The target is a YabP/YqfC family sporulation protein from Eubacteriales.

Target sequence: MTQVHFYDQTCVHVDGYRQIVSFDTTQVLLRCKKNMLVIEGNALRIASFDEAEITVRGDIAAVRWKVEEAEKHA

Starting antibody Fv, with VH and VL each numbered sequentially: VH: EVQLVESGGGLMRPGGSLKLSCAASGFTFNKYSMSWVRQTPEKRLEWVAYILNNGIITYYADTEKGRFTISRDNAKNTLYLQLSSLKIEDTAMYYCVRVQLGFTFTLYWGQGTSVTVSS VL: DIKMTQSPSSMYASLGERVTFTCKASQDVDDMVSWFQQRPGKSPKTLIYRASKLEDGVPSRFSGSGSGQDYSLTISSLEYEDMGVYFCLQYDLQPYTFGGGTKLELK

Co-folded model of the target and the binder:
């Protein structure tokens, strides 16, 4: 189970992620069990992490599940 | 067109140090995570370390933690592995590996550089 | 660490034969399994990701299947170029771990 905790507009803590896929100052992309989790903002940094939990600090604008493209059918 | 060219391997004595390099070309280097994977003389494959695309987040195998350092220079499209306190069991072919993370987890492997540790 | 067990360690097969490799994880790895081919004297090459997805440029005679702890790679009709060692890898949880490999020899 993935849990996302907001601490004001400056910190997000995620419990239950599986992999840090990519990271820069505007976006952190996490693979979770079934979907990607996207943390968007400015001046983002990873404050701490281990194999299951991660804390991201910065100016947090949004946290969203990445909607995968629908399969294309003829 | 994707090329990964490792260098820096050689014959070392136990306790020695060695720095491996990997020159990358044919892709946007700073968009990919990178890794070192080694193949022992017994042909077993072992992750040594990997490093995220921005160079800030690193992971190490438990047995190699504290002795090896992975790093990258995105301006030079180069991946590094600093090997320290070498042991005979570190003898292996060391591969530079481009890693696509996520659900689409794919690896592109270089040709390898050989490290032999013997007395 | 999640242990990936491949058996058998080697096998012999004839051209045109269907060949199946197996890989067992010590716990559920949620289909986060890749398969690699290493031809003699060459570096490994990705065949399959996410248990069953074929990497671009890999011949369609290769397929992957499985779930939970049990995964397999199948060659539908063996060709000369398929000689080598086949490895599985789990990438569900760190550290990511390889199986011990299965060597395929032609008769």
């Amino acid at each position: 189970m993935t849990q996302v905790h907001f601490y004001d507009q400056t910190c997000v803590h995620v419990d239950g992620y599986r992999q840090i896929v990519s990271f820069d100052t505007t976006q952190v992309l996490l693979r979770c069990k079934k979907n990607m989790l996207v943390i968007e903002g400015n001046a983002l940094r990873i404050a701490s992490f281990d194999e299951a939990e991660i804390t991201v600090r910065g100016d947090i604008a949004a946290v969203r599940w990445k909607v995968e493209e629908a399969e294309k059918h003829a | 067109e994707v090329q990964l060219v490792e260098s820096g391997g050689g014959l070392m004595r136990p306790g020695g140090s060695l720095k491996l390099s990997c020159a990358a070309s044919g892709f946007t280097f700073n968009k990919y995570s990178m890794s070192w994977v080694r193949q022992t003389p017994e042909k077993r494959l072992e992750w040594v370390a990997y490093i995220l695309n921005n160079g800030i987040i690193t992971y190490y195998a438990d047995t190699e933690k504290g002795r090896f350092t992975i790093s990258r220079d995105n301006a030079k499209n180069t991946l590094y592995l600093q090997l320290s306190s070498l042991k005979i069991e570190d003898t292996a072919m060391y591969y530079c590996v481009r890693v696509q993370l996520g659900f689409t987890f794919t690896l592109y492997w270089g040709q390898g550089t050989s490290v032999t540790v013997s007395s | 660490d999640i242990k990936m067990t491949q058996s058998p360690s080697s096998m012999y097969a004839s051209l045109g034969e269907r060949v199946t490799f197996t890989c067992k994880a010590s716990q559920d790895v949620d289909d986060m399994v890749s398969w690699f081919q290493q031809r003699p004297g060459k570096s490994p090459k990705t065949l399959i990701y996410r248990a069953s997805k074929l990497e671009d440029g890999v011949p369609s005679r290769f397929s992957g299947s499985g779930s939970g702890q049990d995964y397999s790679l199948t060659i539908s009709s063996l060709e000369y170029e398929d000689m080598g060692v086949y490895f599985c890898l789990q990438y569900d949880l760190q550290p990511y771990t390889f199986g011990g490999g299965t060597k395929l020899e032609l008769k």

Every structure and binding outcome here is a prediction, and none comes from an experiment.

The first candidate carries VH N54S in CDR-H2, where the asparagine rests on target F23 and hydrogen-bonds to its backbone. After this change, the predicted affinity is higher, and the candidate becomes the working design. The serine hardly reaches F23, but the pose shifts, and VH N53 takes over the backbone bond while packing against target S22. The smaller side chain probably lets the loop settle better along this strand.

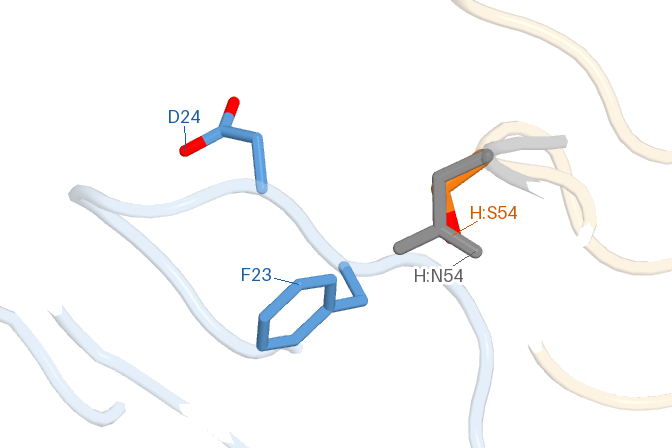
VH N54S beside target F23 and D24, with the old side chain gray, the new one orange and target residues blue. These views use one predicted model apiece and draw its polar contacts as dashes; the text follows the consensus of the predictions, so the two can differ.

VL Y96S replaces a CDR-L3 tyrosine that hydrogen-bonds to target Q19. In this variant, the modelled interaction is weakened, so the tyrosine stays. Serine makes no lasting contact and is probably too short to bring its hydroxyl to Q19.

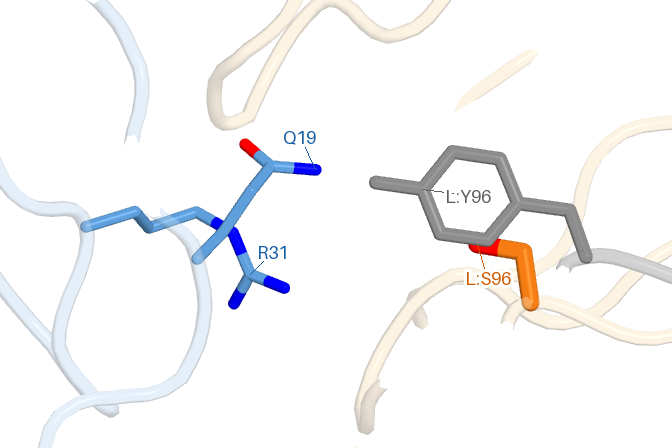
VL Y96S with target Q19 and R31.

VL M32I alters a CDR-L1 methionine lying against target R31. For predicted binding, the change is essentially inconsequential, and it is not kept. Isoleucine only grazes R31, while VL D30 gains a salt bridge to target K33, so loss and gain may cancel.

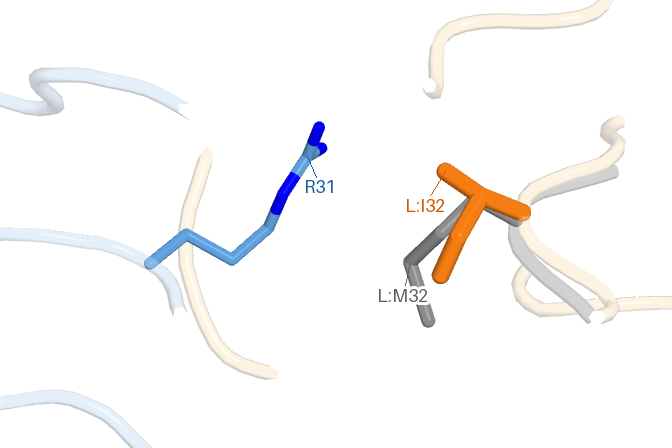
VL M32I beside target R31.

The next candidate combines VH Y50E, VL D30N and VL D92L. VH Y50 brushes target Q19, VL D30 lies against target K33, and VL D92 makes a salt bridge to target R18 and a backbone hydrogen bond to R31. After these changes, the predicted affinity is far lower. VH E50 finds no steady partner and VL L92 loses both bonds, although VL N30 bonds to the K33 backbone. Removing two acids from beside a basic patch is a plausible cause, but no single change is isolated.

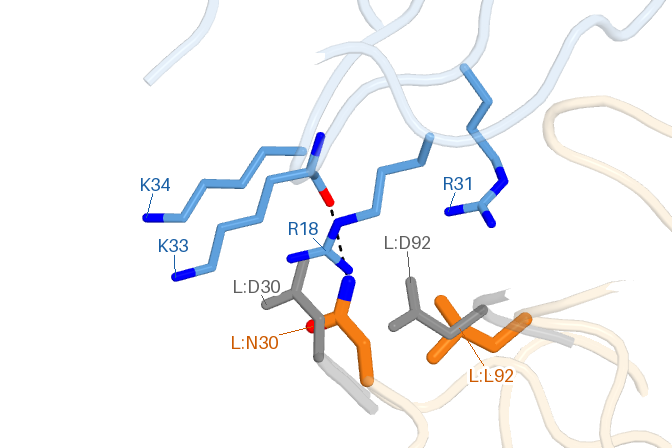
VL D92L and D30N with target R18, R31, K33 and K34.

VH Y59E replaces a tyrosine in light contact with target Q19, I20 and F49. In this variant, the computed interaction is weakened. Glutamate keeps only a faint contact with F49, and a charge probably suits this largely hydrophobic spot less well than a ring does.

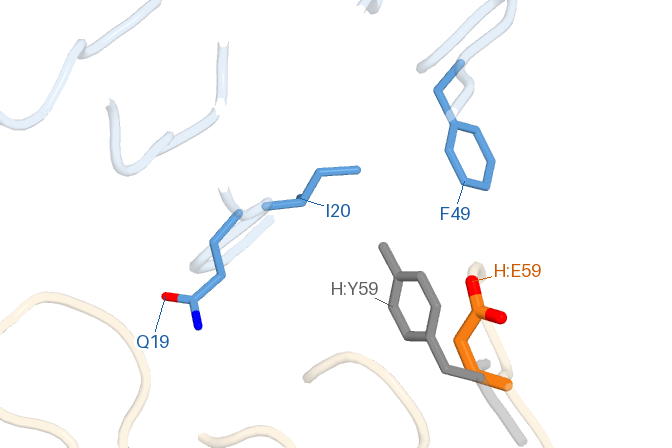
VH Y59E near target Q19, I20 and F49.

VH F103H comes together with VL Y91W and D92W. The CDR-H3 phenylalanine packs against target M36, K66, V67 and E68. Both VL residues make backbone hydrogen bonds to target R31, and the aspartate also pairs with R18. For predicted binding, the combination is very harmful. Histidine keeps only M36 and E68, while the tryptophans retain the backbone bonds and add packing. That added surface apparently cannot make up for the lost salt bridge and the reduced CDR-H3 contact.

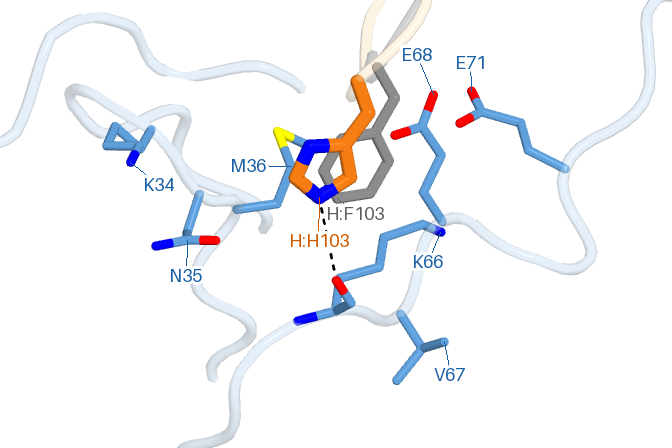
VH F103H among target residues including M36, K66, V67 and E68.

Another candidate joins VH L101I, VH F103P and VL D30E. The leucine sits on target Q19 and V21, the phenylalanine on M36 and K66 to E68, and the aspartate on K33. After these changes, the expected affinity is much lower. VL E30 gains a salt bridge to K33, but isoleucine loses Q19 and proline merely skims target E68 and E69. The loss of CDR-H3 packing likely outweighs the new charge pair.

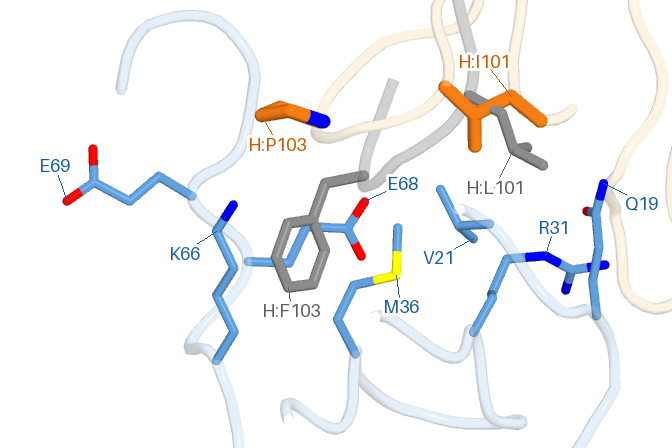
VH F103P and L101I with target residues including Q19, V21, M36 and E68.

VH S33D, L101D and F103L change a CDR-H1 serine that grazes target V21, along with the same two CDR-H3 packing residues. In this variant, the modelled interaction is greatly weakened. Both aspartates scarcely meet V21, and the new leucine holds only target M36. Two charges beside a valine and the missing aromatic ring could each contribute.

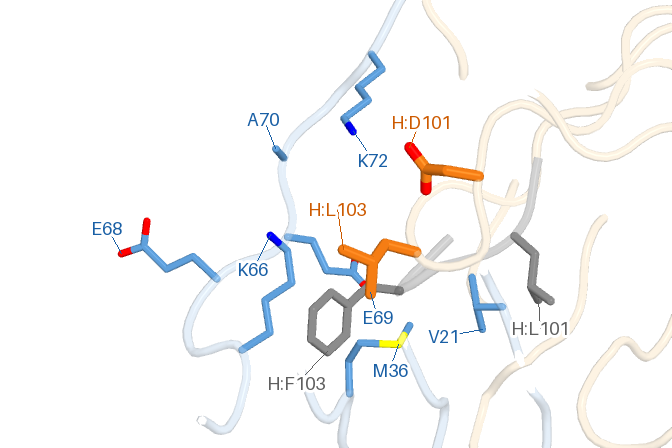
VH F103L and L101D with target residues including V21, M36, K66 and E68.

Next come VH Y59L, VH L101M and VL Y91W. The old residues respectively brush target Q19, I20 and F49, pack against Q19 and V21, and form a backbone bond to R31. For predicted binding, this set is very harmful. Yet methionine keeps both partners, tryptophan keeps the bond and adds packing on R31, and the new leucine still grazes F49. The contacts do not explain so large a drop.

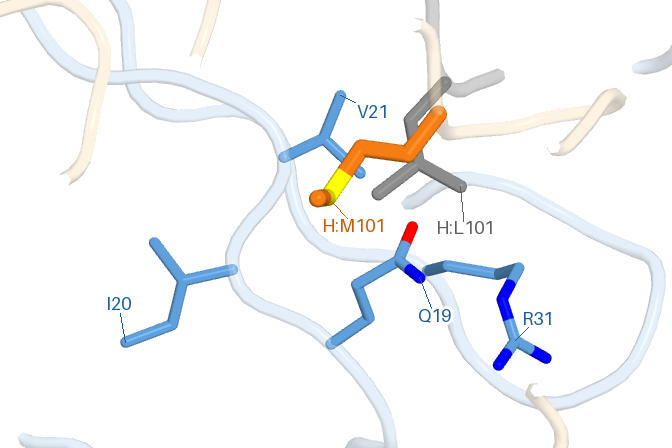
VH L101M with target Q19, I20, V21 and R31.

VH S33P changes only the serine at the edge of target V21. After this change, the predicted affinity is lower. Proline touches V21 just as lightly, but VH N53 loses target S22 and F23, and VH I56 also leaves F23. Despite gains elsewhere, the rigid residue may indirectly unsettle CDR-H2.

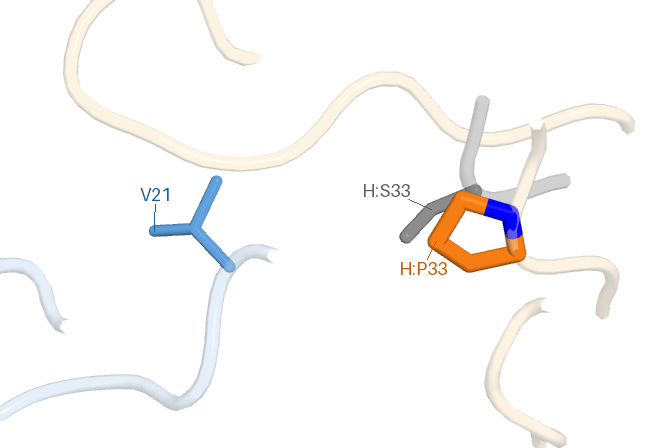
VH S33P beside target V21.

VH S33Y, VH L52W and VL D31N replace that serine, a leucine resting on target I20, and an aspartate paired with target K34. In this variant, the computed interaction is greatly weakened. Tryptophan reaches target I20, F23, I46 and F49, but tyrosine makes only glancing contacts and the salt bridge disappears. The pose also shifts, pulling VH N53 off target S22 and F23. The two large rings may be crowding the interface, though the lost charge could matter too.

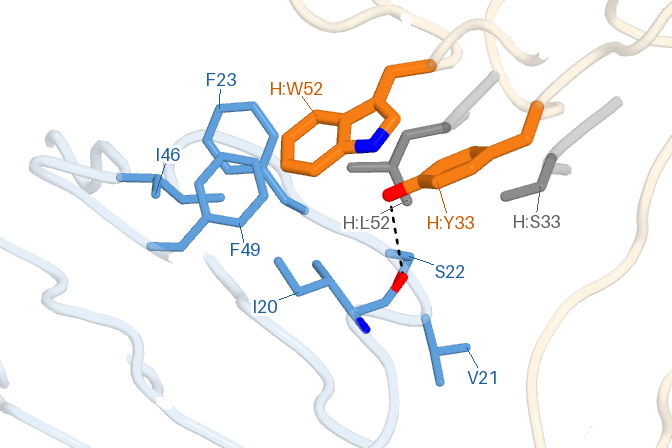
VH L52W and S33Y with target I20 to F23, I46 and F49.

The following candidate has VH S54D, VH I57L and VL Y96S. The serine lightly meets target F23, the isoleucine lies on F49, and the tyrosine bonds to Q19. For predicted binding, the trio is harmful. Aspartate packs against F23 and leucine against target I46 and F49, but the tyrosine's bond is gone. Since VL Y96S is unfavorable alone, it may account for the decline.

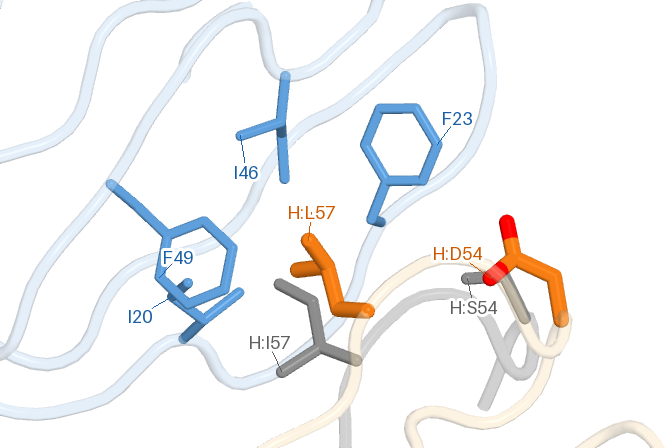
VH I57L and S54D with target I20, F23, I46 and F49.

VH L52R, VH F103L and VL L93N alter the leucine on target I20, the phenylalanine on M36 and K66 to E68, and a leucine just touching R18. After these changes, the expected affinity is far lower. The complex cannot be modelled reliably, so there are no new contacts to read. A charge at a hydrophobic contact, together with the loss of the ring, is one possible cause.

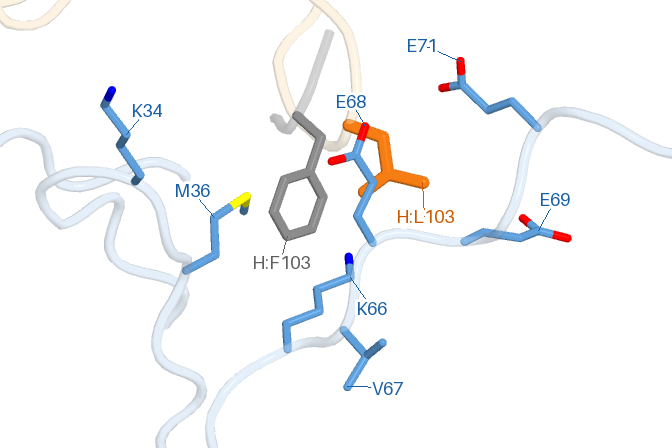
VH F103L, with the variant laid onto the working design's pose, near target residues including M36, K66 and E68.

The working design, still carrying only VH N54S, now receives VH Y50R, I57A and G102E. The tyrosine brushes target Q19, the isoleucine packs against F49, and the glycine grazes M36. In this variant, the modelled interaction is strengthened, and all three changes are carried forward. Arginine hydrogen-bonds to the backbone of target I20 and V21, while alanine only skims F49. Glutamate packs against target L29, M36 and E71 and forms a salt bridge with K66. The new polar bonds plausibly outweigh both the reduced F49 packing and the nearby like charge of E71, though the credit cannot be divided.

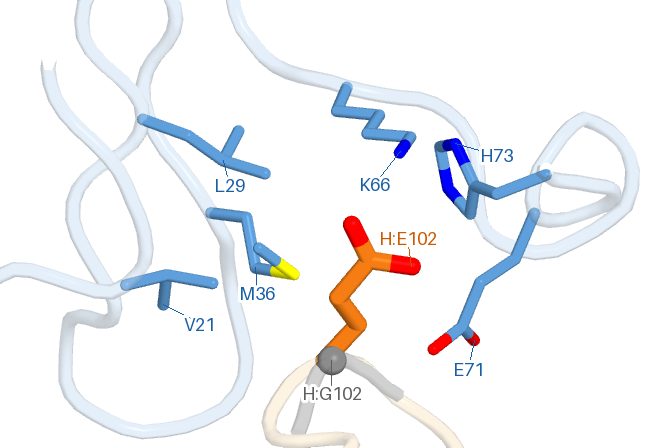
VH G102E with target residues including L29, M36, K66 and E71.

On this new background come VH I56V, VH T104P and VL M32I. The isoleucine sits on target F23 and I46, the threonine makes a backbone hydrogen bond to E71, and the methionine lies against R31. For predicted binding, the set is beneficial, and it is kept. Valine retains both partners, while the other two new residues touch theirs only lightly. The gains lie elsewhere: VH F103 reaches target E69 and A70, and VL D28 pairs with target K33, although VH E102 loses target L29 and M36. Proline may hold CDR-H3 in a useful shape, but only VL M32I has been tried alone, with little effect on the earlier background.

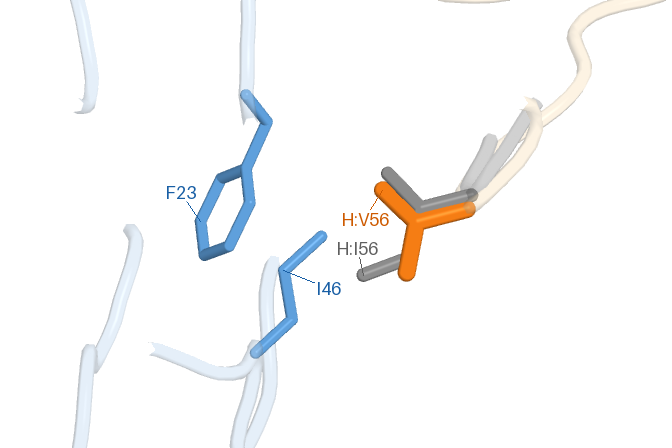
VH I56V beside target F23 and I46.

This candidate is the best overall. It carries VH Y50R, N54S, I56V, I57A, G102E and T104P with VL M32I. Its interface is modelled with confidence, and it is predicted to bind far better than the starting antibody.

Final sequence: VH: EVQLVESGGGLMRPGGSLKLSCAASGFTFNKYSMSWVRQTPEKRLEWVARILNSGVATYYADTEKGRFTISRDNAKNTLYLQLSSLKIEDTAMYYCVRVQLEFPFTLYWGQGTSVTVSS VL: DIKMTQSPSSMYASLGERVTFTCKASQDVDDIVSWFQQRPGKSPKTLIYRASKLEDGVPSRFSGSGSGQDYSLTISSLEYEDMGVYFCLQYDLQPYTFGGGTKLELK

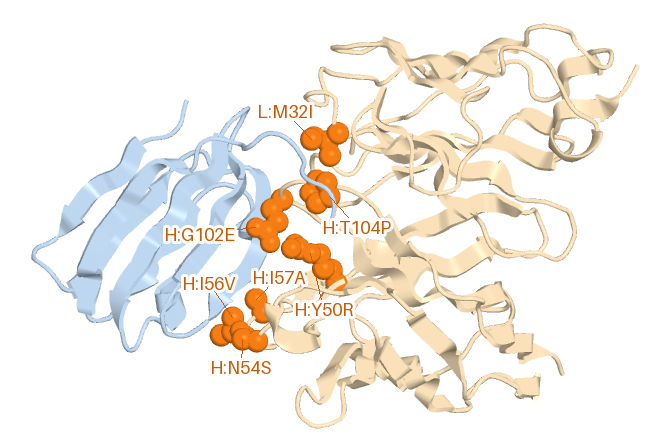
The whole final complex, with the target pale blue, the binder pale orange and side chains that differ from the start as orange spheres.

The predictions favor a binder that hydrogen-bonds along the target strand from Q19 to F23. In the final model, VH R50, N53 and S54 bond to its backbone, and VL Y96 reaches Q19. Single changes support serine over asparagine at VH 54 and tyrosine over serine at VL 96. The hydrophobic patch of target I20, F23, I46 and F49 is covered by the modest nonpolar side chains of VH L52, V56 and A57 and the ring of VH Y59.

In CDR-H3, the favored pattern is leucine at VH 101 against target Q19 and V21, glutamate at VH 102 paired with target K66, and phenylalanine at VH 103 along target E68 to E71. The acids VL D28, D30 and D92 complement target R18, R31, K33 and K34.

The predictions argue against proline at VH 33 and glutamate at VH 59. With less certainty, since these changes come in groups, they also disfavor replacing VH L101, VH F103 or VL D92, and adding bulk or charge at VH 33 or 52. Extra local packing is a poor guide on this target when it comes at the cost of existing hydrogen bonds or salt bridges.